Engineer: The target is a RelE/ParE family toxin from a type II toxin-antitoxin system of Segatella, possibly just one domain of it. The binder is a 118-residue nanobody, numbered sequentially rather than by an antibody scheme.

Target sequence: MEIIWSDMALHQLDGILDYVEEHFGASVSRKTLDDIDSKVGRLLLFPESGTPDYSYSSKLLNDKVLIRHLNIGPNVVYYNIDGEIINIMVIAHYRQSTVTVVKMINRFIEHHTK

Starting nanobody: EVQLVESGGGLVQPGRSLTLSCAASGFTFGNSVMGWYRQAPGKQRELVAAIAGGATRYADSVKGRFTISRDNAKNSIYLQMNSLRPEDTALYYCARYSPRASPNSLVWGQGTQVTVSS

In silico complex, binder last:
């Protein structure tokens, strides 16, 4: 069992941490990273602990991909399980629209299923 | 710099026990997600046991025989391996979850060899 972050998700994580540092300081940004690390890392223990999102899953280019999510403060991590791999596809603010999140996930699927 | 140093591997007879140790430095230990992985010859590296806070997970092949534990005062995790079998022969790695570690979000130690044979 391994956790792999997409390049897009890593970029989104950097943006979240930069925003928190700018508005709340470096100490809060470091705690935010520690919280994300801890909660995403727990997927190694409990891969299916995230909430399955059947509505998002039905809107994907590949309807056999089941999306799960974790809520970590105001941020939502979207992932799937593919055999022994947990793919962290997107991390976004909870106010992001379903359409935007689905587009991001479909971009991941295009680059990683073909 | 993150450092993970494994010890305690060796050659043992089937049915015997070993304890692996992993001393960690260079990161905040108390809230980290850590584990033991192993790689047998010709096989992919596989998760053996993981620990996060007080929660643990084991591979089905080792449940009831292996126990992972954590000592925050010593910045260490351990793997108690009981009732060892020839199939447990592998290079055992201590690992720490880190999302920015390439390519698989894990920082690895150098490994310690466990060989179970008569």
């Amino acid at each position: 069992m391994e956790i792999i972050w997409s390049d897009m998700a890593l970029h989104q994580l950097d943006g979240i941490l930069d925003y928190v540092e700018e508005h709340f300081g470096a100490s809060v940004s470091r705690k935010t990273l520690d919280d994300i690390d801890s909660k995403v890392g727990r997927l190694l223990l409990f891969p299916e602990s995230g909430t399955p999102d059947y509505s998002y899953s039905s809107k994907l280019l590949n309807d056999k991909v089941l999306i799960r999510h974790l809520n970590i403060g105001p941020n939502v991590v979207y992932y799937n399980i593919d055999g022994e791999i947990i793919n962290i596809m997107v991390i976004a603010h909870y106010r992001q629209s379903t359409v935007t999140v689905v587009k991001m996930i479909n971009r991941f699927i295009e680059h990683h299923t073909k | 710099e993150v450092q993970l140093v494994e010890s305690g591997g060796g050659l043992v007879q089937p049915g015997r026990s070993l304890t692996l140790s992993c001393a960690a430095s260079g990161f905040t230990f108390g809230n980290s997600v850590m584990g033991w992985y192993r790689q047998a010859p010709g096989k992919q590296r596989e998760l053996v046991a993981a620990i996060a806070g007080g929660a643990t997970r084991y591979a089905d092949s080792v449940k009831g025989r292996f126990t992972i534990s954590r000592d925050n005062a010593k910045n260490s995790i351990y793997l108690q391996m009981n009732s060892l079998r020839p199939e447990d022969t592998a290079l055992y790695y201590c690992a720490r979850y880190s999302p920015r570690a390439s390519p698989n979000s894990l920082v690895w130690g150098q490994g310690t060899q466990v060989t179970v044979s008569s």

Where is the site?

Analyst: It is a mostly helical surface, running from the target's acidic Asp14 and Asp37 to its hydrophobic Leu44, Leu45 and Phe46, beside a strand carrying Ile3 and Trp5. All structures and binding outcomes here come from a prediction model, not from measurement.

Engineer: Does V33Y, in CDR1, improve binding, or is it a liability?

Analyst: It improves predicted binding and becomes the baseline, the design that substitutions build on. Valine sits against target Ser38 and Gly41, whereas tyrosine covers Gly41, Leu44 and Leu45, plausibly burying more hydrophobic surface. Other contacts shift too: binder Phe29 meets target Asp34, and binder Arg57 moves its hydrogen bond from the backbone of target Leu44 to that of Leu45.

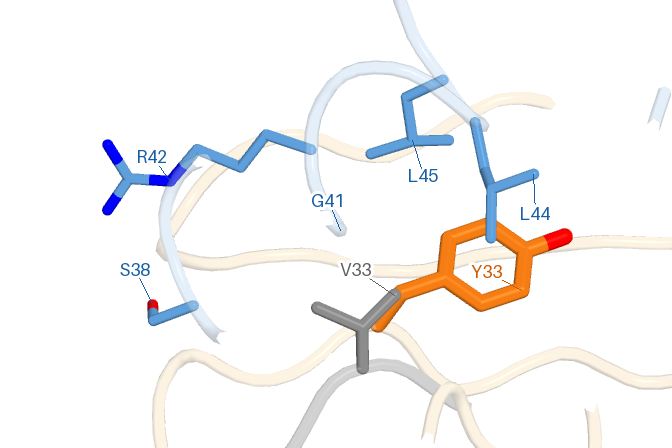
V33Y, with the old side chain gray, the new one orange, and target Ser38, Gly41, Arg42, Leu44 and Leu45 blue. Here and below, any dashes link polar atoms that lie close in one sampled model; the text counts only contacts that most of the models share.

Engineer: Is the A52K+P99L+N104R mutant an improvement over the baseline?

Analyst: No, it's predicted to be a large step backward. In the baseline, CDR2's Ala52 rests against target Arg42 and Leu45, while CDR3's Pro99 and Asn104 touch target Asp37 and Glu2. The mutant cannot be placed reliably. Lysine beside that arginine could bring crowding and repulsion, but the three substitutions can't be separated.

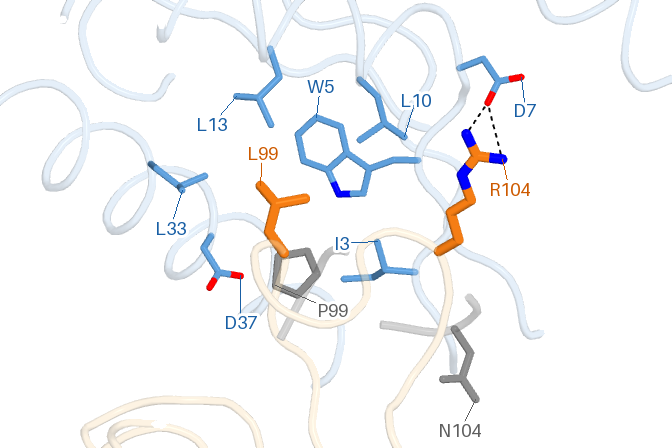
P99L+N104R, with target residues including Ile3, Trp5 and Asp37.

Engineer: Say we put Y97L into CDR3. Gain, loss, or no real change in binding?

Analyst: A large predicted loss. Binder Tyr97 lies across target Ile3, Asp37, Val40, Gly41 and Leu44 and hydrogen-bonds to Trp5. With leucine, no convincing complex emerges. A shorter aliphatic side chain presumably cannot replace a broad ring with a polar tip.

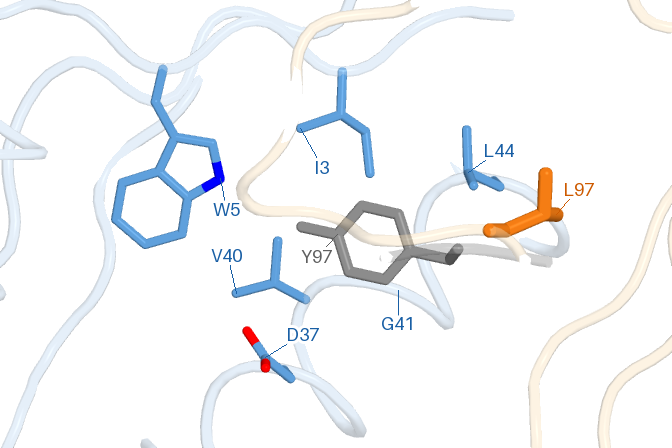
Y97L among target Ile3, Trp5, Asp37, Val40, Gly41 and Leu44.

Engineer: Does R57K, in CDR2, push affinity up or down?

Analyst: Up, in the prediction, so Lys57 joins the baseline. Arginine hydrogen-bonds to the backbone of target Leu45, while lysine leans against that residue instead. The positive charge stays, and the slimmer side chain may simply fit the leucine better.

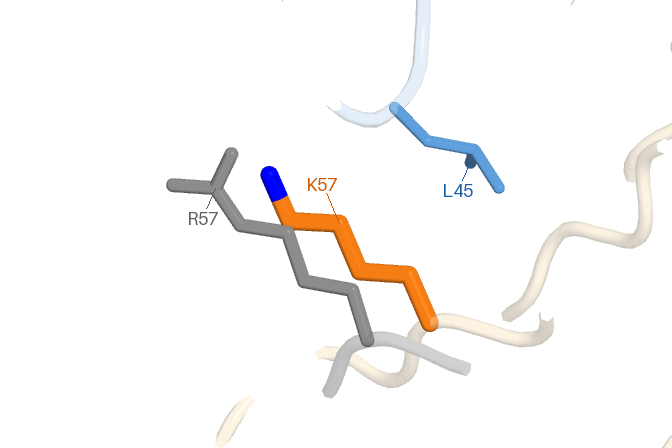
R57K beside target Leu45.

Engineer: Evaluate the effect of A55G on affinity.

Analyst: Predicted affinity decreases, and the baseline stands. Ala55 in CDR2 rests on target Phe46, but glycine only grazes Leu45 and Phe46. Removing the methyl group probably costs a small hydrophobic contact and may loosen the loop.

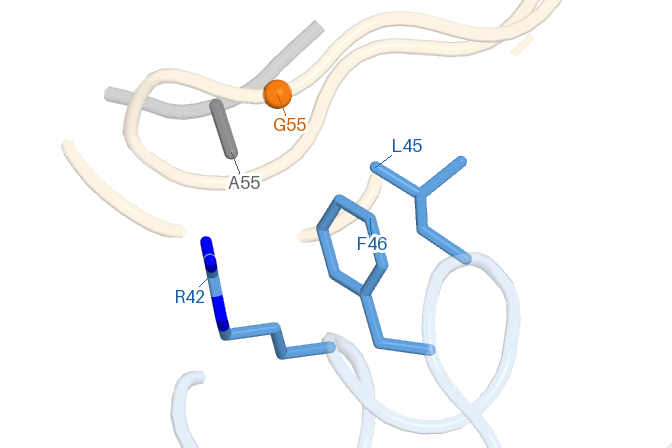
A55G near target Arg42, Leu45 and Phe46.

Engineer: Does A52G help binding, or is it a liability?

Analyst: It's a serious liability in the model. Binder Ala52 fits against target Arg42 and Leu45, which glycine hardly reaches. Binder Lys57 gains a hydrogen bond to the backbone of target Leu45, but that apparently cannot make up for the missing methyl. Alanine stays.

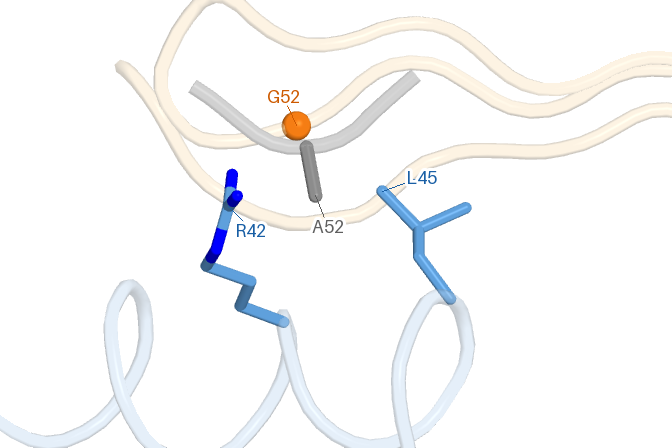
A52G beside target Arg42 and Leu45.

Engineer: Is the S105T mutant, in CDR3, an improvement over the baseline?

Analyst: No, it's a predicted step backward. Both serine and threonine touch target Ile3 and hydrogen-bond to its backbone, but binder Asn104 loses contact with target Glu2. The added branch may nudge the loop, though the contacts offer only a thin explanation.

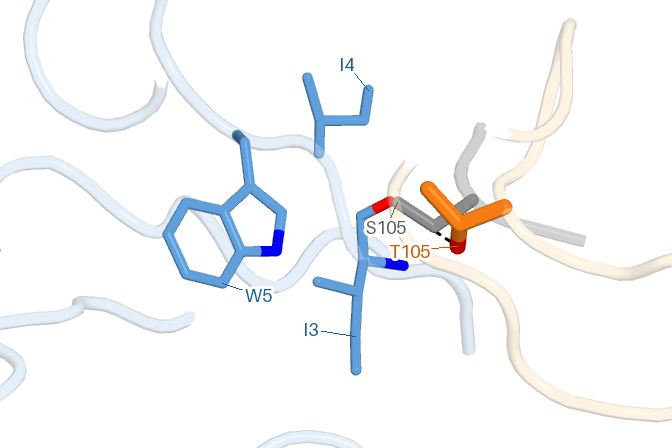
S105T alongside target Ile3, Ile4 and Trp5.

Engineer: Suppose we introduce A55M. Gain, loss, or no real change?

Analyst: No real change in predicted binding, so the baseline keeps alanine. Methionine retains the contact with target Phe46 and adds Arg42, while the backbone of binder Asn31 gains a hydrogen bond to target Ser38. The cost of ordering a long, flexible side chain may cancel those additions.

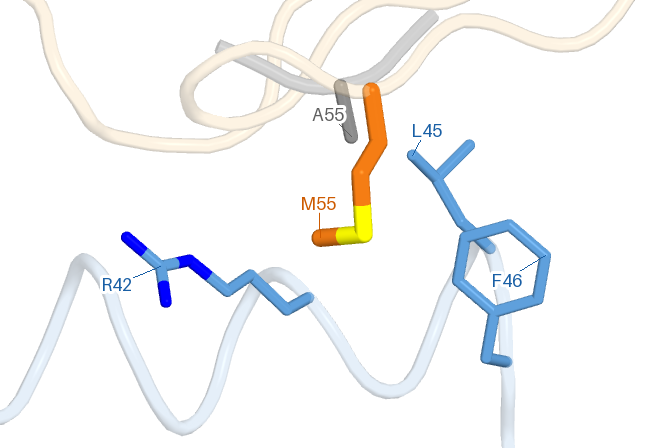
A55M near target Arg42, Leu45 and Phe46.

Engineer: Which way does Y97F+N104T push affinity?

Analyst: Sharply down, by prediction. Phenylalanine keeps most of the tyrosine's packing but loses the hydrogen bond to target Trp5 and the contact with Leu44. Binder Thr104 touches target Glu2 just as asparagine does. That points toward the missing hydroxyl, although neither substitution appears alone.

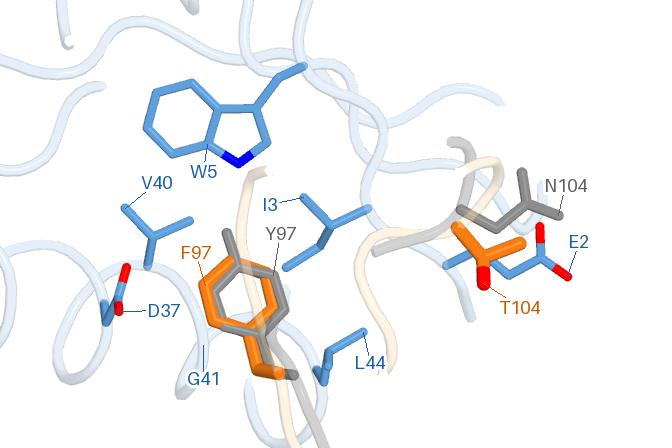
Y97F+N104T, with target residues including Glu2, Trp5 and Leu44.

Engineer: Assess what Y33H does to affinity.

Analyst: Computed affinity decreases greatly. Binder Tyr33 covers target Gly41, Leu44 and Leu45, and with histidine the nanobody has no dependable placement. A smaller, more polar ring probably suits this hydrophobic patch poorly, so the baseline is unchanged.

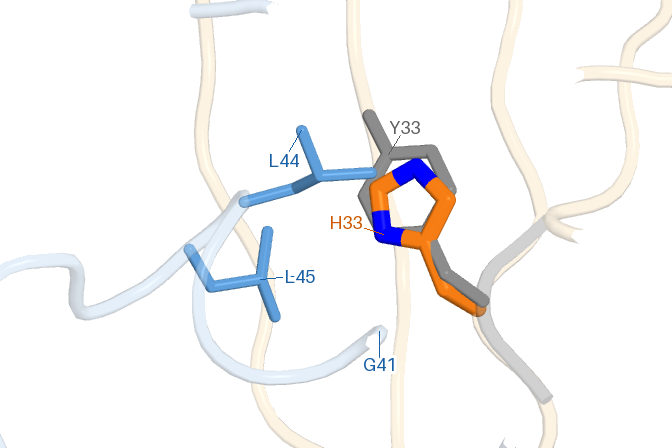
Y33H facing target Gly41, Leu44 and Leu45.

Engineer: Does Y33I+A52I improve binding, or is it a liability?

Analyst: It's a major predicted liability. The baseline's Tyr33 and Ala52 both meet target Leu45, with the alanine also against Arg42. The mutant yields no trustworthy arrangement. Isoleucine may be too bulky at binder position 52, but replacing the tyrosine could matter as well.

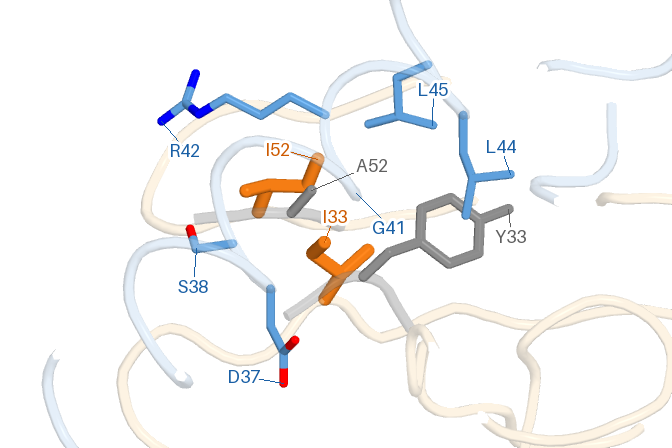
Y33I+A52I, with target residues including Gly41, Arg42, Leu44 and Leu45.

Engineer: Is the A50S mutant better than the baseline?

Analyst: No, it's expected to bind less well. Alanine and serine at this CDR2 position both just brush target Leu45, so the contacts don't explain the result. One possibility is that a hydroxyl is poorly accommodated beside the leucine.

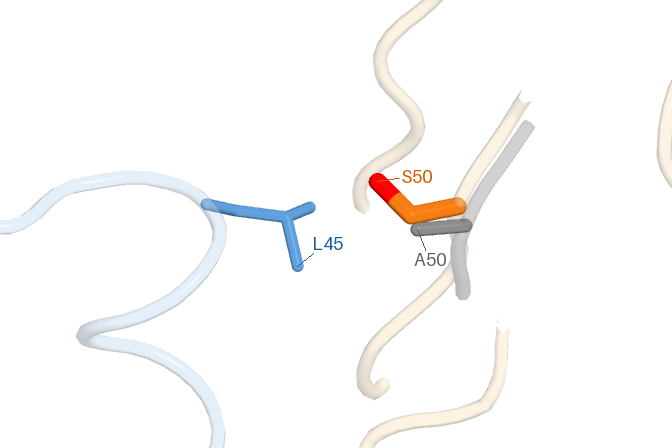
A50S near target Leu45.

Engineer: Say we build in T56I+S105V. Gain, loss, or no real change?

Analyst: A large loss in modelled binding. CDR2's Thr56 skims target Leu45, and isoleucine makes no lasting contact. Binder Val105 still touches target Ile3 but has no hydroxyl to bond with its backbone, and binder Asn104 leaves target Glu2. A new hydrogen bond from binder Asn31 to target Ser38 doesn't rescue the pair, and either substitution could be responsible.

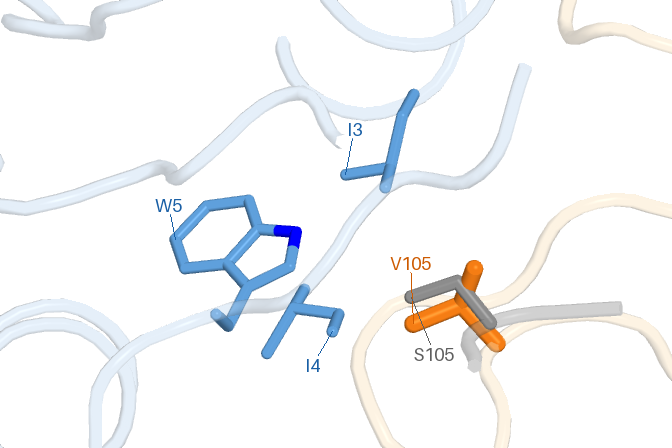
S105V alongside target Ile3, Ile4 and Trp5.

Engineer: In your view, does P99A+L106F, in CDR3, move affinity up or down?

Analyst: Up, as predicted, and both enter the baseline. Binder Ala99 keeps proline's contact with target Trp5 and adds a backbone hydrogen bond to Asp37, plausibly through the amide hydrogen that proline lacks. Binder Phe106 settles against target Leu44, which leucine scarcely reaches. Binder Thr28 also gains hydrogen bonds to target Asp34, while binder Asn104 and Ser105 lose their hold on target Glu2 and Ile3. Neither substitution can take sole credit.

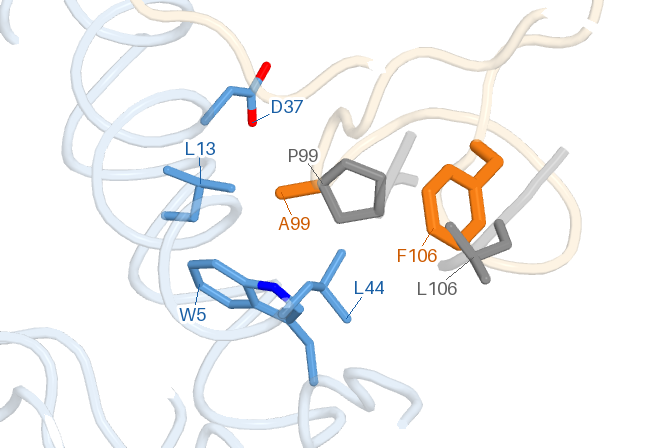
P99A+L106F with target Trp5, Leu13, Asp37 and Leu44.

Engineer: Evaluate the effect of Y33V+A55G+S105N on affinity.

Analyst: Predicted affinity increases, and all three carry forward. Binder Val33 returns to target Ser38 and Gly41, giving up the leucines. Binder Gly55 largely releases target Phe46, and binder Asn105, like the serine, only skims the target's strand. Meanwhile binder Ala50 closes on target Leu45, and the backbone of binder Gly53 hydrogen-bonds to target Arg42.

On earlier baselines, valine trails tyrosine and glycine trails alanine, so context appears to matter. Together they may let CDR2 settle differently, though the asparagine could also contribute.

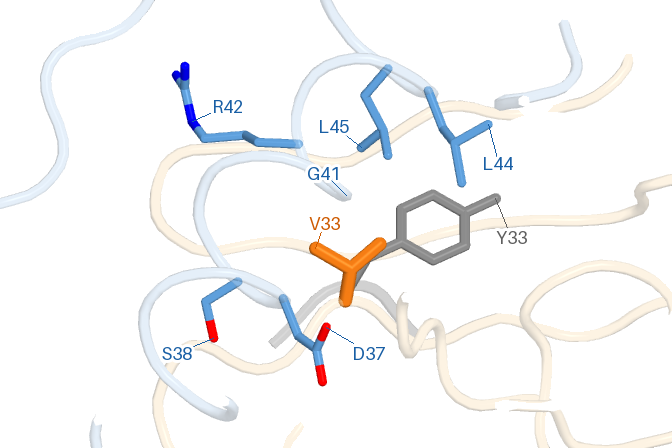
Y33V, with target residues including Ser38, Gly41, Leu44 and Leu45.

Engineer: Is T28Y+R96N+F106M a help to binding or a liability?

Analyst: A predicted liability, so the baseline holds. In CDR1, Tyr28 loses threonine's hydrogen bonds to target Asp34. In CDR3, Asn96 gives up arginine's salt bridges with target Asp34 and Asp37, and binder Met106 fails to keep phenylalanine's contact with target Leu44. Any of these losses could contribute.

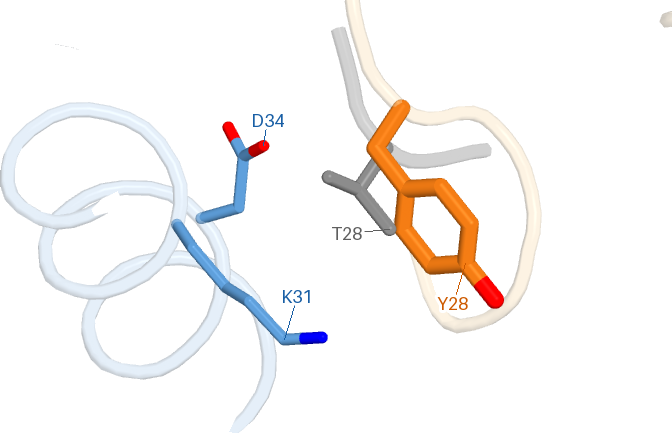
T28Y near target Lys31 and Asp34.

Engineer: Is the A99V mutant an improvement over the baseline?

Analyst: No, it's predicted to be on par, and alanine stays. Valine keeps the contact with target Trp5 and the backbone hydrogen bond to Asp37, and also reaches Leu13. However, binder Arg100 comes away from target Leu13 and Leu33, so the changes may offset each other.

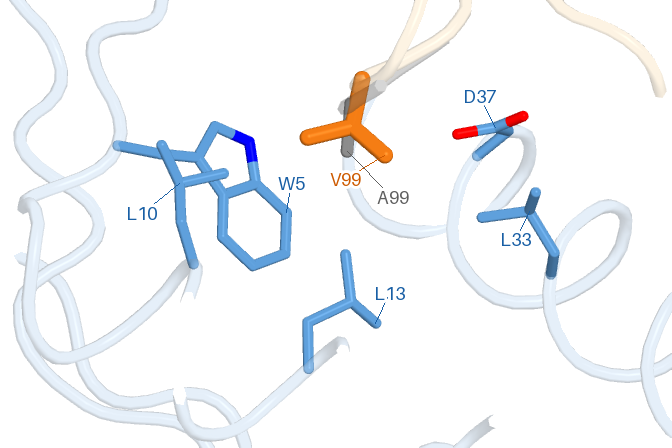
A99V among target Trp5, Leu10, Leu13, Leu33 and Asp37.

Engineer: Which design comes out best overall?

Analyst: The one carrying A55G+R57K+P99A+S105N+L106F, with position 33 back at its original valine. Its predicted binding is far better than the starting nanobody's, and its interface is modelled with confidence.

Final sequence: EVQLVESGGGLVQPGRSLTLSCAASGFTFGNSVMGWYRQAPGKQRELVAAIAGGGTKYADSVKGRFTISRDNAKNSIYLQMNSLRPEDTALYYCARYSARASPNNFVWGQGTQVTVSS

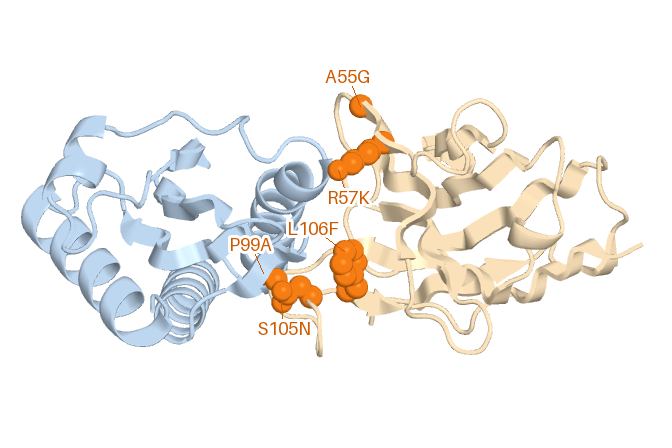
The whole final complex, with the target pale blue, the binder pale orange and side chains that differ from the start as orange spheres.

Engineer: So what does this target want from a binder?

Analyst: The predictions favor a tyrosine at binder position 97, with its ring spanning helix and strand and its hydroxyl available to target Trp5. They also favor positive charges and hydrogen-bond donors facing the acidic patch. Binder Arg96 pairs with target Asp34 and Asp37, and binder Arg100 with target Asp14. Binder Thr28, Ser98 and the backbone at 99, where alanine and valine do about equally well, add hydrogen bonds. Most of that network is inferred from contacts rather than single substitutions.

Around target Leu44 and Leu45, the favored binder offers Phe106, Lys57 and small, nonpolar alanines at 50 and 52. Its position 33 takes tyrosine or valine depending on context, and glycine at 55 is favored only in combination.

The predictions argue against replacing the binder's Tyr97, and against histidine at 33, serine at 50 or glycine at 52. Threonine at 105 also fares poorly, while valine there and bulky residues at 52 are suspect from combined mutants only. Extra contacts alone are no reason to expect tighter binding, since a larger side chain can displace a neighbor.